A glutamate on one of the target's helices lay in the midst of the binding site, where the starting antibody met it with a hydrogen bond, a salt bridge and an aromatic ring. The target was a flowering-plant (Mesangiospermae) sequence annotated as angiotensin-converting enzyme 2, possibly a single domain. All structures and binding outcomes here were computed, and none came from an experiment.

Target: MGDSSSASYIHLVQHLIEKCLIFHMTKQECMRALSEHANIEPVITSTVWNELEKENKRFFEAYAQSLESKADDQMSEEETRQMIQKMISDSSKDSGD

Starting antibody Fv: VH: QVQLQESGPGLVKPSQTLSLTCSFSGFPLDGPLYSLGWIRQPSGKGLEWLAHITLFNRIAYNPSLKSRLTISKDTSKNQVSLKITSVTAADTAVYFCAHIELLRNLRAYWGQGTLVTVSS VL: DIQMTQSTSSLSASVGDRVTITCRASQSVINLLNWYQQKPGKAVKLLIYYASNLQSGVPSRFSGSGSGTDYTLTISSLQQEDFATYFCQQLFSDPFTFGQGTKLEIK

This is the structural model for those sequences.
């Protein structure tokens, strides 16, 4: 990151986590997917996830319960890759505005 | 039961700022992952998505209108608001607010809409 | 932005007909797509969510199908109350764009 980029990078990671949550990914699945498809170190993803949990405890408590039914909405590895690549592309466009 | 109701000025003069408020109930603002946003429909025309704010306060705007739009959320009042600056007759439309459940189902709940007319 | 195209803007049909309405996305939306019904002067009503799930209270003659870029709303036996305008909306990437709508009219 070469500008005010630490805050921008954290906002990107938070946006990607938001999308992972939409698709019912666990924290570990999210860390793996962002590492594999966005080259984000898992420790960074974990740190941002933990901060979101601190700020949104009610959401994450309900979310943990909802994970028991995610099998009905499973997304393939290819669909996961396409989602992540789209979000990265969208983030570059927003930053370039 | 999720309910949304729009409130707006009815009539606005050109060049002024249009302010809209959506009051809602039946879902907590600190609970489920959601999109809470605004859509408009000029008479006899299609639906145009304007903006949303999510549970984590991420905001997105329609790029063609972005410079004129401001969305905000007030959790203490169960309200989301939209401002549109420098209005013209092209902003005359029915304005809807909508809540979309983002986790695994995408159920959407819409308000009834409020007509705003921009006229001298 | 993802562009949603409903190639038919107006469609005439008779009560009892089977009707299909199509929606094409400029890129895959991986089933993150809703179908809505709107009658003149009325609120927008959700019919189908997540490409194929029927909303509670919506008659079973409505169905949704498709994947990737191509999605279809089907009404298996058209009823008088089904004459309305139908919109698709993608929910994959904001802005959450709509198709331009298909107006279903009495033949």
């Amino acid at each position: 990151m070469g500008d005010s980029s630490s805050a921008s990078y954290i906002h990107l990671v938070q946006h990607l986590i938001e999308k992972c949550l939409i698709f019912h990914m666990t924290k570990q699945e999210c860390m793996r997917a962002l590492s594999e498809h966005a080259n984000i170190e898992p420790v960074i993803t974990s740190t941002v996830w933990n901060e979101l949990e601190k700020e949104n405890k009610r959401f994450f408590e309900a979310y943990a319960q909802s994970l028991e039914s995610k099998a009905d909405d499973q997304m393939s590895e290819e669909e996961t890759r396409q989602m992540i690549q789209k979000m990265i592309s969208d983030s570059s466009k927003d930053s370039g505005d | 039961q999720v309910q949304l109701q729009e409130s707006g000025p009815g009539l606005v003069k050109p060049s002024q700022t249009l302010s809209l408020t959506c009051s809602f109930s039946g879902f907590p603002l600190d609970g489920p992952l959601y999109s809470l946003g605004w859509i408009r429909q000029p008479s006899g025309k299609g639906l145009e998505w304007l903006a949303h704010i999510t549970l984590f306060n991420r905001i997105a705007y329609n790029p063609s209108l972005k410079s004129r739009l401001t969305i905000s959320k007030d959790t203490s009042k169960n309200q989301v608001s939209l401002k549109i600056t420098s209005v013209t007759a092209a902003d005359t439309a029915v304005y809807f607010c909508a809540h979309i459940e983002l986790l695994r189902n995408l159920r959407a709940y819409w308000g009834q809409g409020t007509l705003v007319t921009v006229s001298s | 932005d993802i562009q949603m195209t409903q190639s038919t803007s107006s469609l005439s049909a008779s009560v009892g007909d089977r009707v299909t309405i199509t929606c094409r996305a400029s890129q895959s939306v991986i089933n993150l797509l809703n179908w809505y019904q709107q009658k003149p002067g009325k609120a927008v009503k959700l019919l189908i969510y997540y490409a194929s799930n029927l909303q509670s209270g919506v008659p079973s003659r409505f169905s949704g199908s498709g994947s990737g870029t191509d999605y279809t709303l089907t009404i298996s036996s058209l009823q008088q109350e089904d004459f309305a305008t139908y919109f698709c909306q993608q929910l994959f990437s904001d802005p959450f764009t709509f198709g331009q709508g298909t107006k279903l009219e009495i033949k």

Numbering ran sequentially along each chain. Antibody residues are labelled heavy or light, and unlabelled residues, such as that glutamate, Glu18, belong to the target.

The first variant, heavy L103F, enlarged a CDR-H3 leucine that rested against Ile22, His24 and Tyr63. It was predicted to bind worse than the starting design. No reliable pose emerged, so crowding by the ring was only a possible explanation.

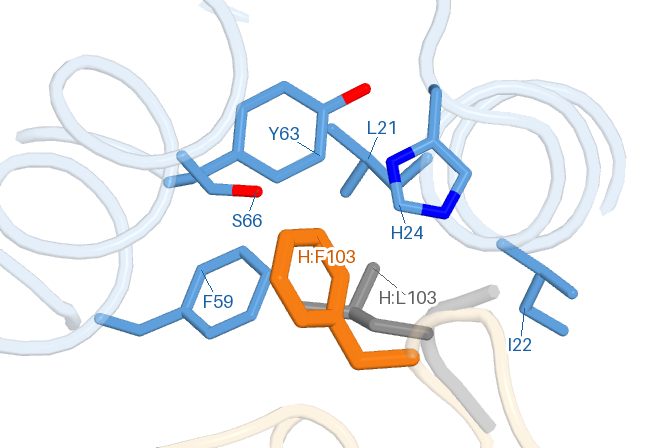
Heavy L103F near Ile22, His24 and Tyr63, with the old side chain gray, the new one orange and target residues blue. These views use one predicted model apiece and draw its polar contacts as dashes; the description keeps to bonds found in a majority of the models.

Heavy F56Y added a hydroxyl to a CDR-H2 ring surrounded by Glu18, Leu21, Leu52, Asn56, Phe59 and Phe60. Predicted binding was far worse, and the complex could not be modelled with confidence. This largely hydrophobic pocket may have lacked room or a partner for the hydroxyl.

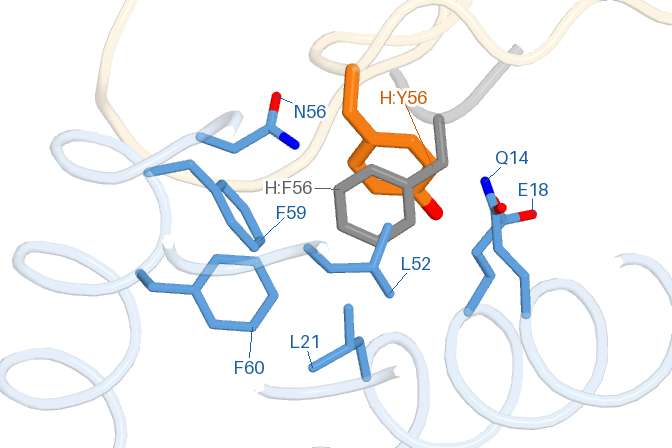
Heavy F56Y among Leu21, Leu52, Phe59 and Phe60.

Heavy P28D and T54N together replaced a CDR-H1 proline that grazed the target's Arg58 and a CDR-H2 threonine hydrogen-bonded to Glu18. The pair was predicted to bind far worse and gave no dependable pose. Either a loosened loop or a disturbed hydrogen bond could have been responsible.

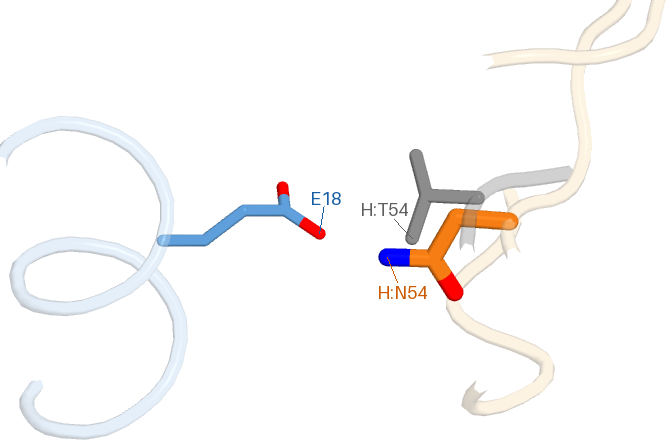
Heavy T54N beside Glu18, with the variant superimposed on the earlier design's pose.

Heavy L103S was combined with light I30F and L32S in CDR-L1. The heavy leucine had touched Ile22, His24 and Tyr63, while both light residues lay against Phe23, the isoleucine also reaching Glu79. This variant was predicted to bind better and became the working design. Light Phe30 added Met75 to its predecessor's contacts, light Phe92 gained Phe23, and both serines made only glancing contact. Broader aromatic packing may have helped, although no change was isolated.

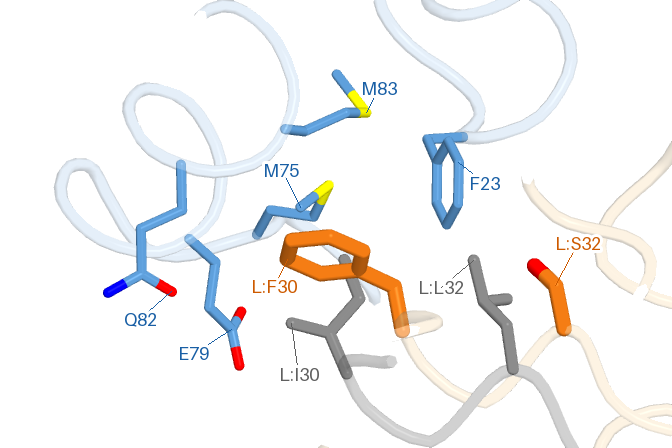
Light I30F and L32S near Phe23, Met75 and Glu79.

Heavy T54H with light Q27D and F30Q altered the threonine bonded to Glu18, a glutamine against Lys86, and the newly installed ring. The combination was predicted to bind worse. Light Asp27 formed a salt bridge with Lys86, but heavy His54 touched Glu18 without a hydrogen bond. Light Gln30 traded packing for a bond to the Glu79 backbone, and light Phe92 left Phe23. These losses plausibly outweighed the new polar contacts.

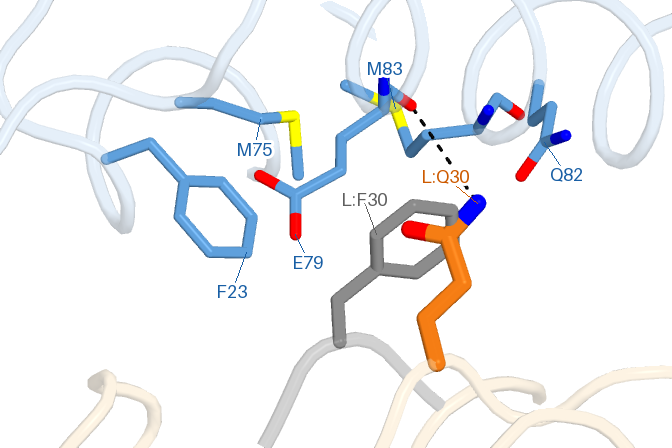
Light F30Q beside Phe23, Met75 and Glu79.

Heavy S103I put a branched hydrophobic side chain where serine only brushed Ile22. Modelled binding worsened, even though the isoleucine reached Phe59 and Tyr63. Together with the phenylalanine result, this suggested that bulk here cost more than it gained.

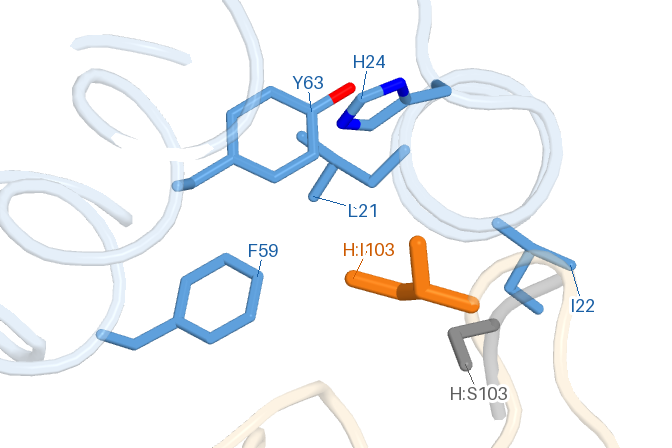
Heavy S103I near Ile22, Phe59 and Tyr63.

Heavy P32A and light S32D changed residues in marginal contact with Phe59 and Phe23, respectively. The variant was predicted to bind about as well as the working design and was not retained. The alanine still skimmed Phe59 and the aspartate just reached Lys19. Contacts with Asp73, Met75 and Asp90 lapsed elsewhere, apparently at little net cost.

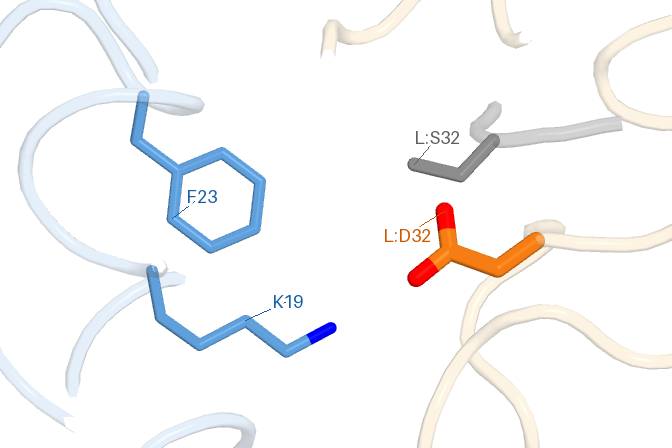
Light S32D with Lys19 and Phe23.

Heavy T54Y and light Q27K again replaced partners of Glu18 and Lys86, and the prediction was for worse binding. The tyrosine found no lasting contact. Light Lys27 stayed against Lys86 and formed a salt bridge with Asp90, but lay near the positive Lys93. Both repulsion and the lost Glu18 bond were plausible causes.

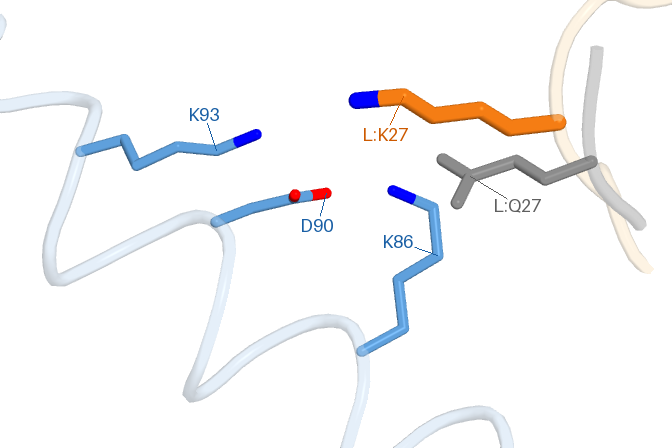
Light Q27K among Lys86, Asp90 and Lys93.

Heavy L33I and R58Y came with light S32G. The leucine had contacted Glu18, Ile22 and Phe59, the arginine had lain against His15 and paired with Glu18, and the serine had grazed Phe23. Predicted binding was essentially unchanged, so the working design stood. The isoleucine added Leu21, the tyrosine kept only His15, and the glycine made no stable contact. A new backbone hydrogen bond from heavy Phe56 to Glu18 and a salt bridge from heavy Arg104 to Glu79 may have offset the lost charge pair and reduced light-chain packing.

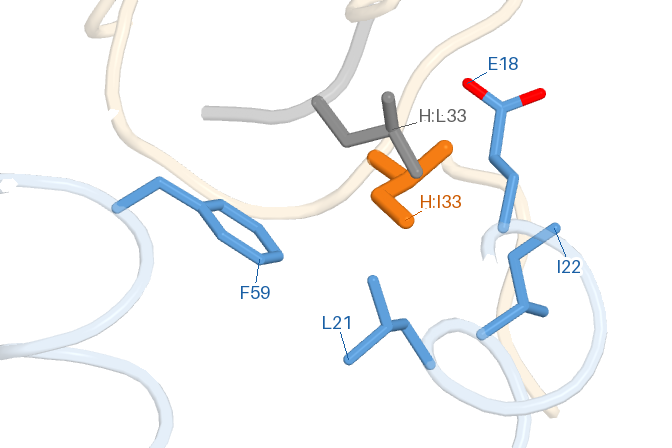
Heavy L33I with Glu18, Leu21, Ile22 and Phe59.

Heavy F56N and R104N, with light Q27W, replaced the pocket-filling ring, an arginine contacting His24 and Asp73, and the glutamine beside Lys86. This variant was predicted to bind about equally well and was set aside. Both asparagines were largely disengaged, and heavy Thr54 and Leu55 lost contacts too. Light Trp27 spanned Gln82 and Lys86, and heavy Arg58 hydrogen-bonded to His15, but these gains did not readily explain the tolerance of so much loss.

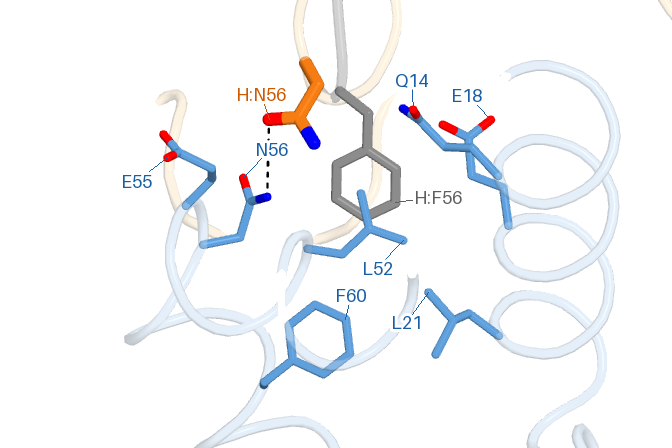
Heavy F56N near Gln14, Glu18, Leu21 and Leu52.

Heavy P32T alone exchanged the CDR-H1 proline at the edge of Phe59. It was predicted to bind far better and was carried forward. The threonine itself scarcely touched Phe59, while heavy Leu55 gained the target's Asn56 and light Phe30 lost Met75. Such small shifts did not account for the effect. Threonine may have favored a useful loop shape, since alanine, in a paired change, had brought no similar benefit.

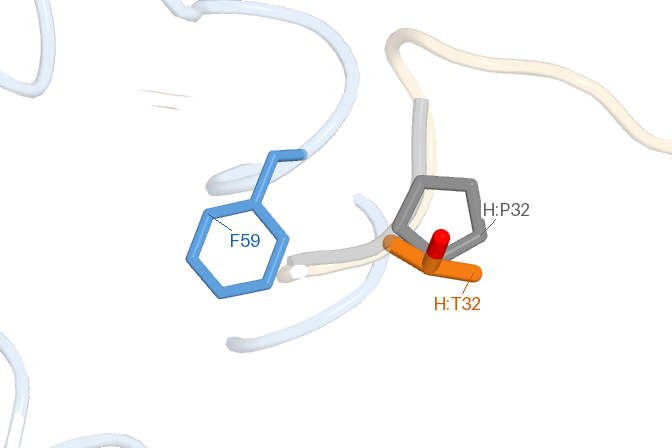
Heavy P32T beside Phe59.

Light S32L and P95L restored leucine where serine had skimmed Phe23 and replaced a CDR-L3 proline with no consistent target contact. The pair was predicted to bind better and entered the working design. Light Leu32 nestled against Lys19 and Phe23 as light Phe30 and Phe92 left Phe23, while light Leu95 remained off the interface. Heavy Leu33 gained Leu21, and heavy Arg58 gained His11 and Gln14. Direct packing, a reshaped loop or both could have contributed.

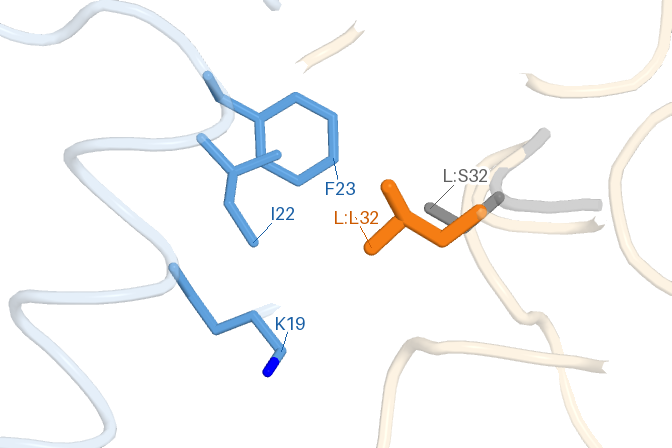
Light S32L with Lys19, Ile22 and Phe23.

Heavy R104K changed an arginine that now touched Phe23 and Asp73 and bonded to the latter's backbone. Predicted binding held level, and arginine was kept. Lysine preserved the Phe23 contact and formed a salt bridge with Asp73, probably an even exchange.

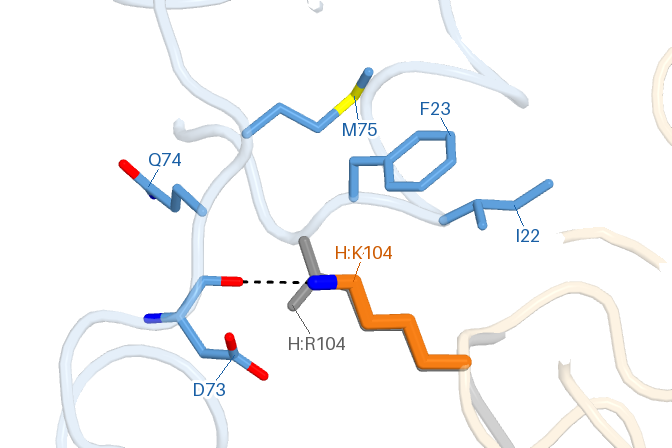
Heavy R104K near Phe23 and Asp73.

Light S93D introduced a charge where serine lightly met His15 and Lys19. It made no appreciable difference to predicted binding and was not adopted. The aspartate held no contact and light Asp94 lost its hydrogen bond to His15, suggesting that this bond contributed little.

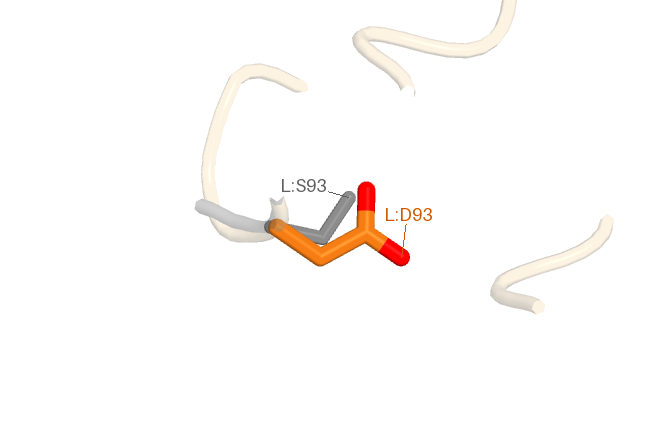
Light S93D, with no target residue near enough to be drawn.

Light Q27E acidified a glutamine that by then hydrogen-bonded to Asp90. The variant was predicted to bind much like the working design, which remained in place. The glutamate lay against Lys86 but close to Asp90, so attraction and repulsion may have cancelled.

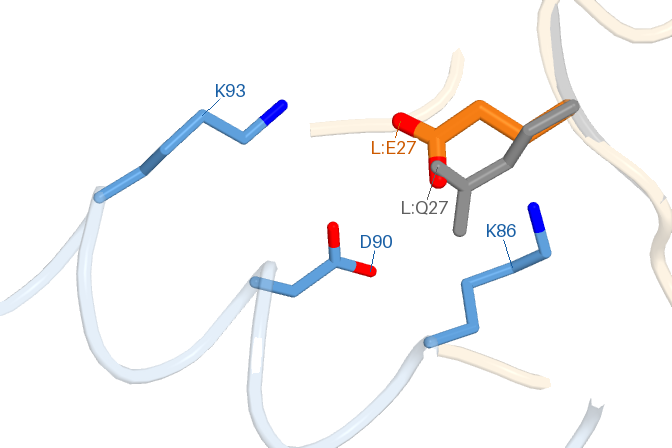
Light Q27E with Lys86, Asp90 and Lys93.

The best design overall carried heavy P32T and L103S with light I30F and P95L, light Leu32 having been restored. It was predicted to bind far better than the start, through a confidently modelled interface.

Best design: VH: QVQLQESGPGLVKPSQTLSLTCSFSGFPLDGTLYSLGWIRQPSGKGLEWLAHITLFNRIAYNPSLKSRLTISKDTSKNQVSLKITSVTAADTAVYFCAHIELSRNLRAYWGQGTLVTVSS VL: DIQMTQSTSSLSASVGDRVTITCRASQSVFNLLNWYQQKPGKAVKLLIYYASNLQSGVPSRFSGSGSGTDYTLTISSLQQEDFATYFCQQLFSDLFTFGQGTKLEIK

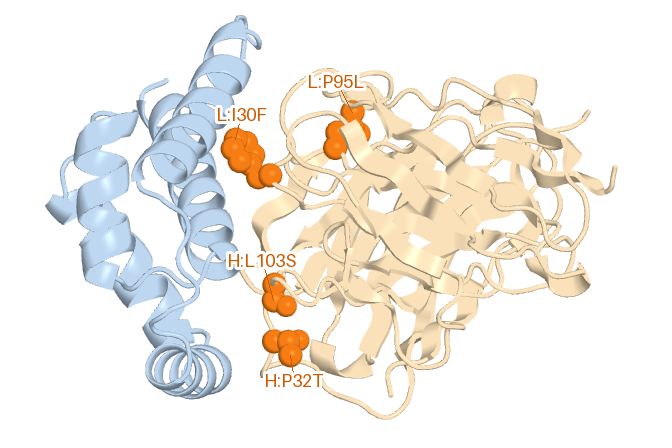
The final complex, with the target pale blue, the antibody pale orange and side chains differing from the start as orange spheres.

The predictions favored a binder that laid hydrophobic heavy Leu33, Leu55 and Phe56 over the patch formed by Leu21, Leu52, Phe59 and Phe60, and met Glu18 with the small hydroxyl-bearing heavy Thr54 and positive heavy Arg58. Around these, heavy Asp30 paired with the target's Arg58, light Leu32 covered Lys19 and Phe23, and aromatic light Phe30 and Phe92 covered Met83 and Lys86. The clearest isolated preferences were for threonine at heavy 32 and a small residue at heavy 103, although neither made much contact. Heavy 104 accepted either arginine or lysine, and light 27 and 93 tolerated acids. The predictions argued against bulk at heavy 103 and tyrosine at heavy 56, though asparagine there was tolerated in combination. They also discouraged replacing heavy Thr54, with less certainty because it was never changed alone.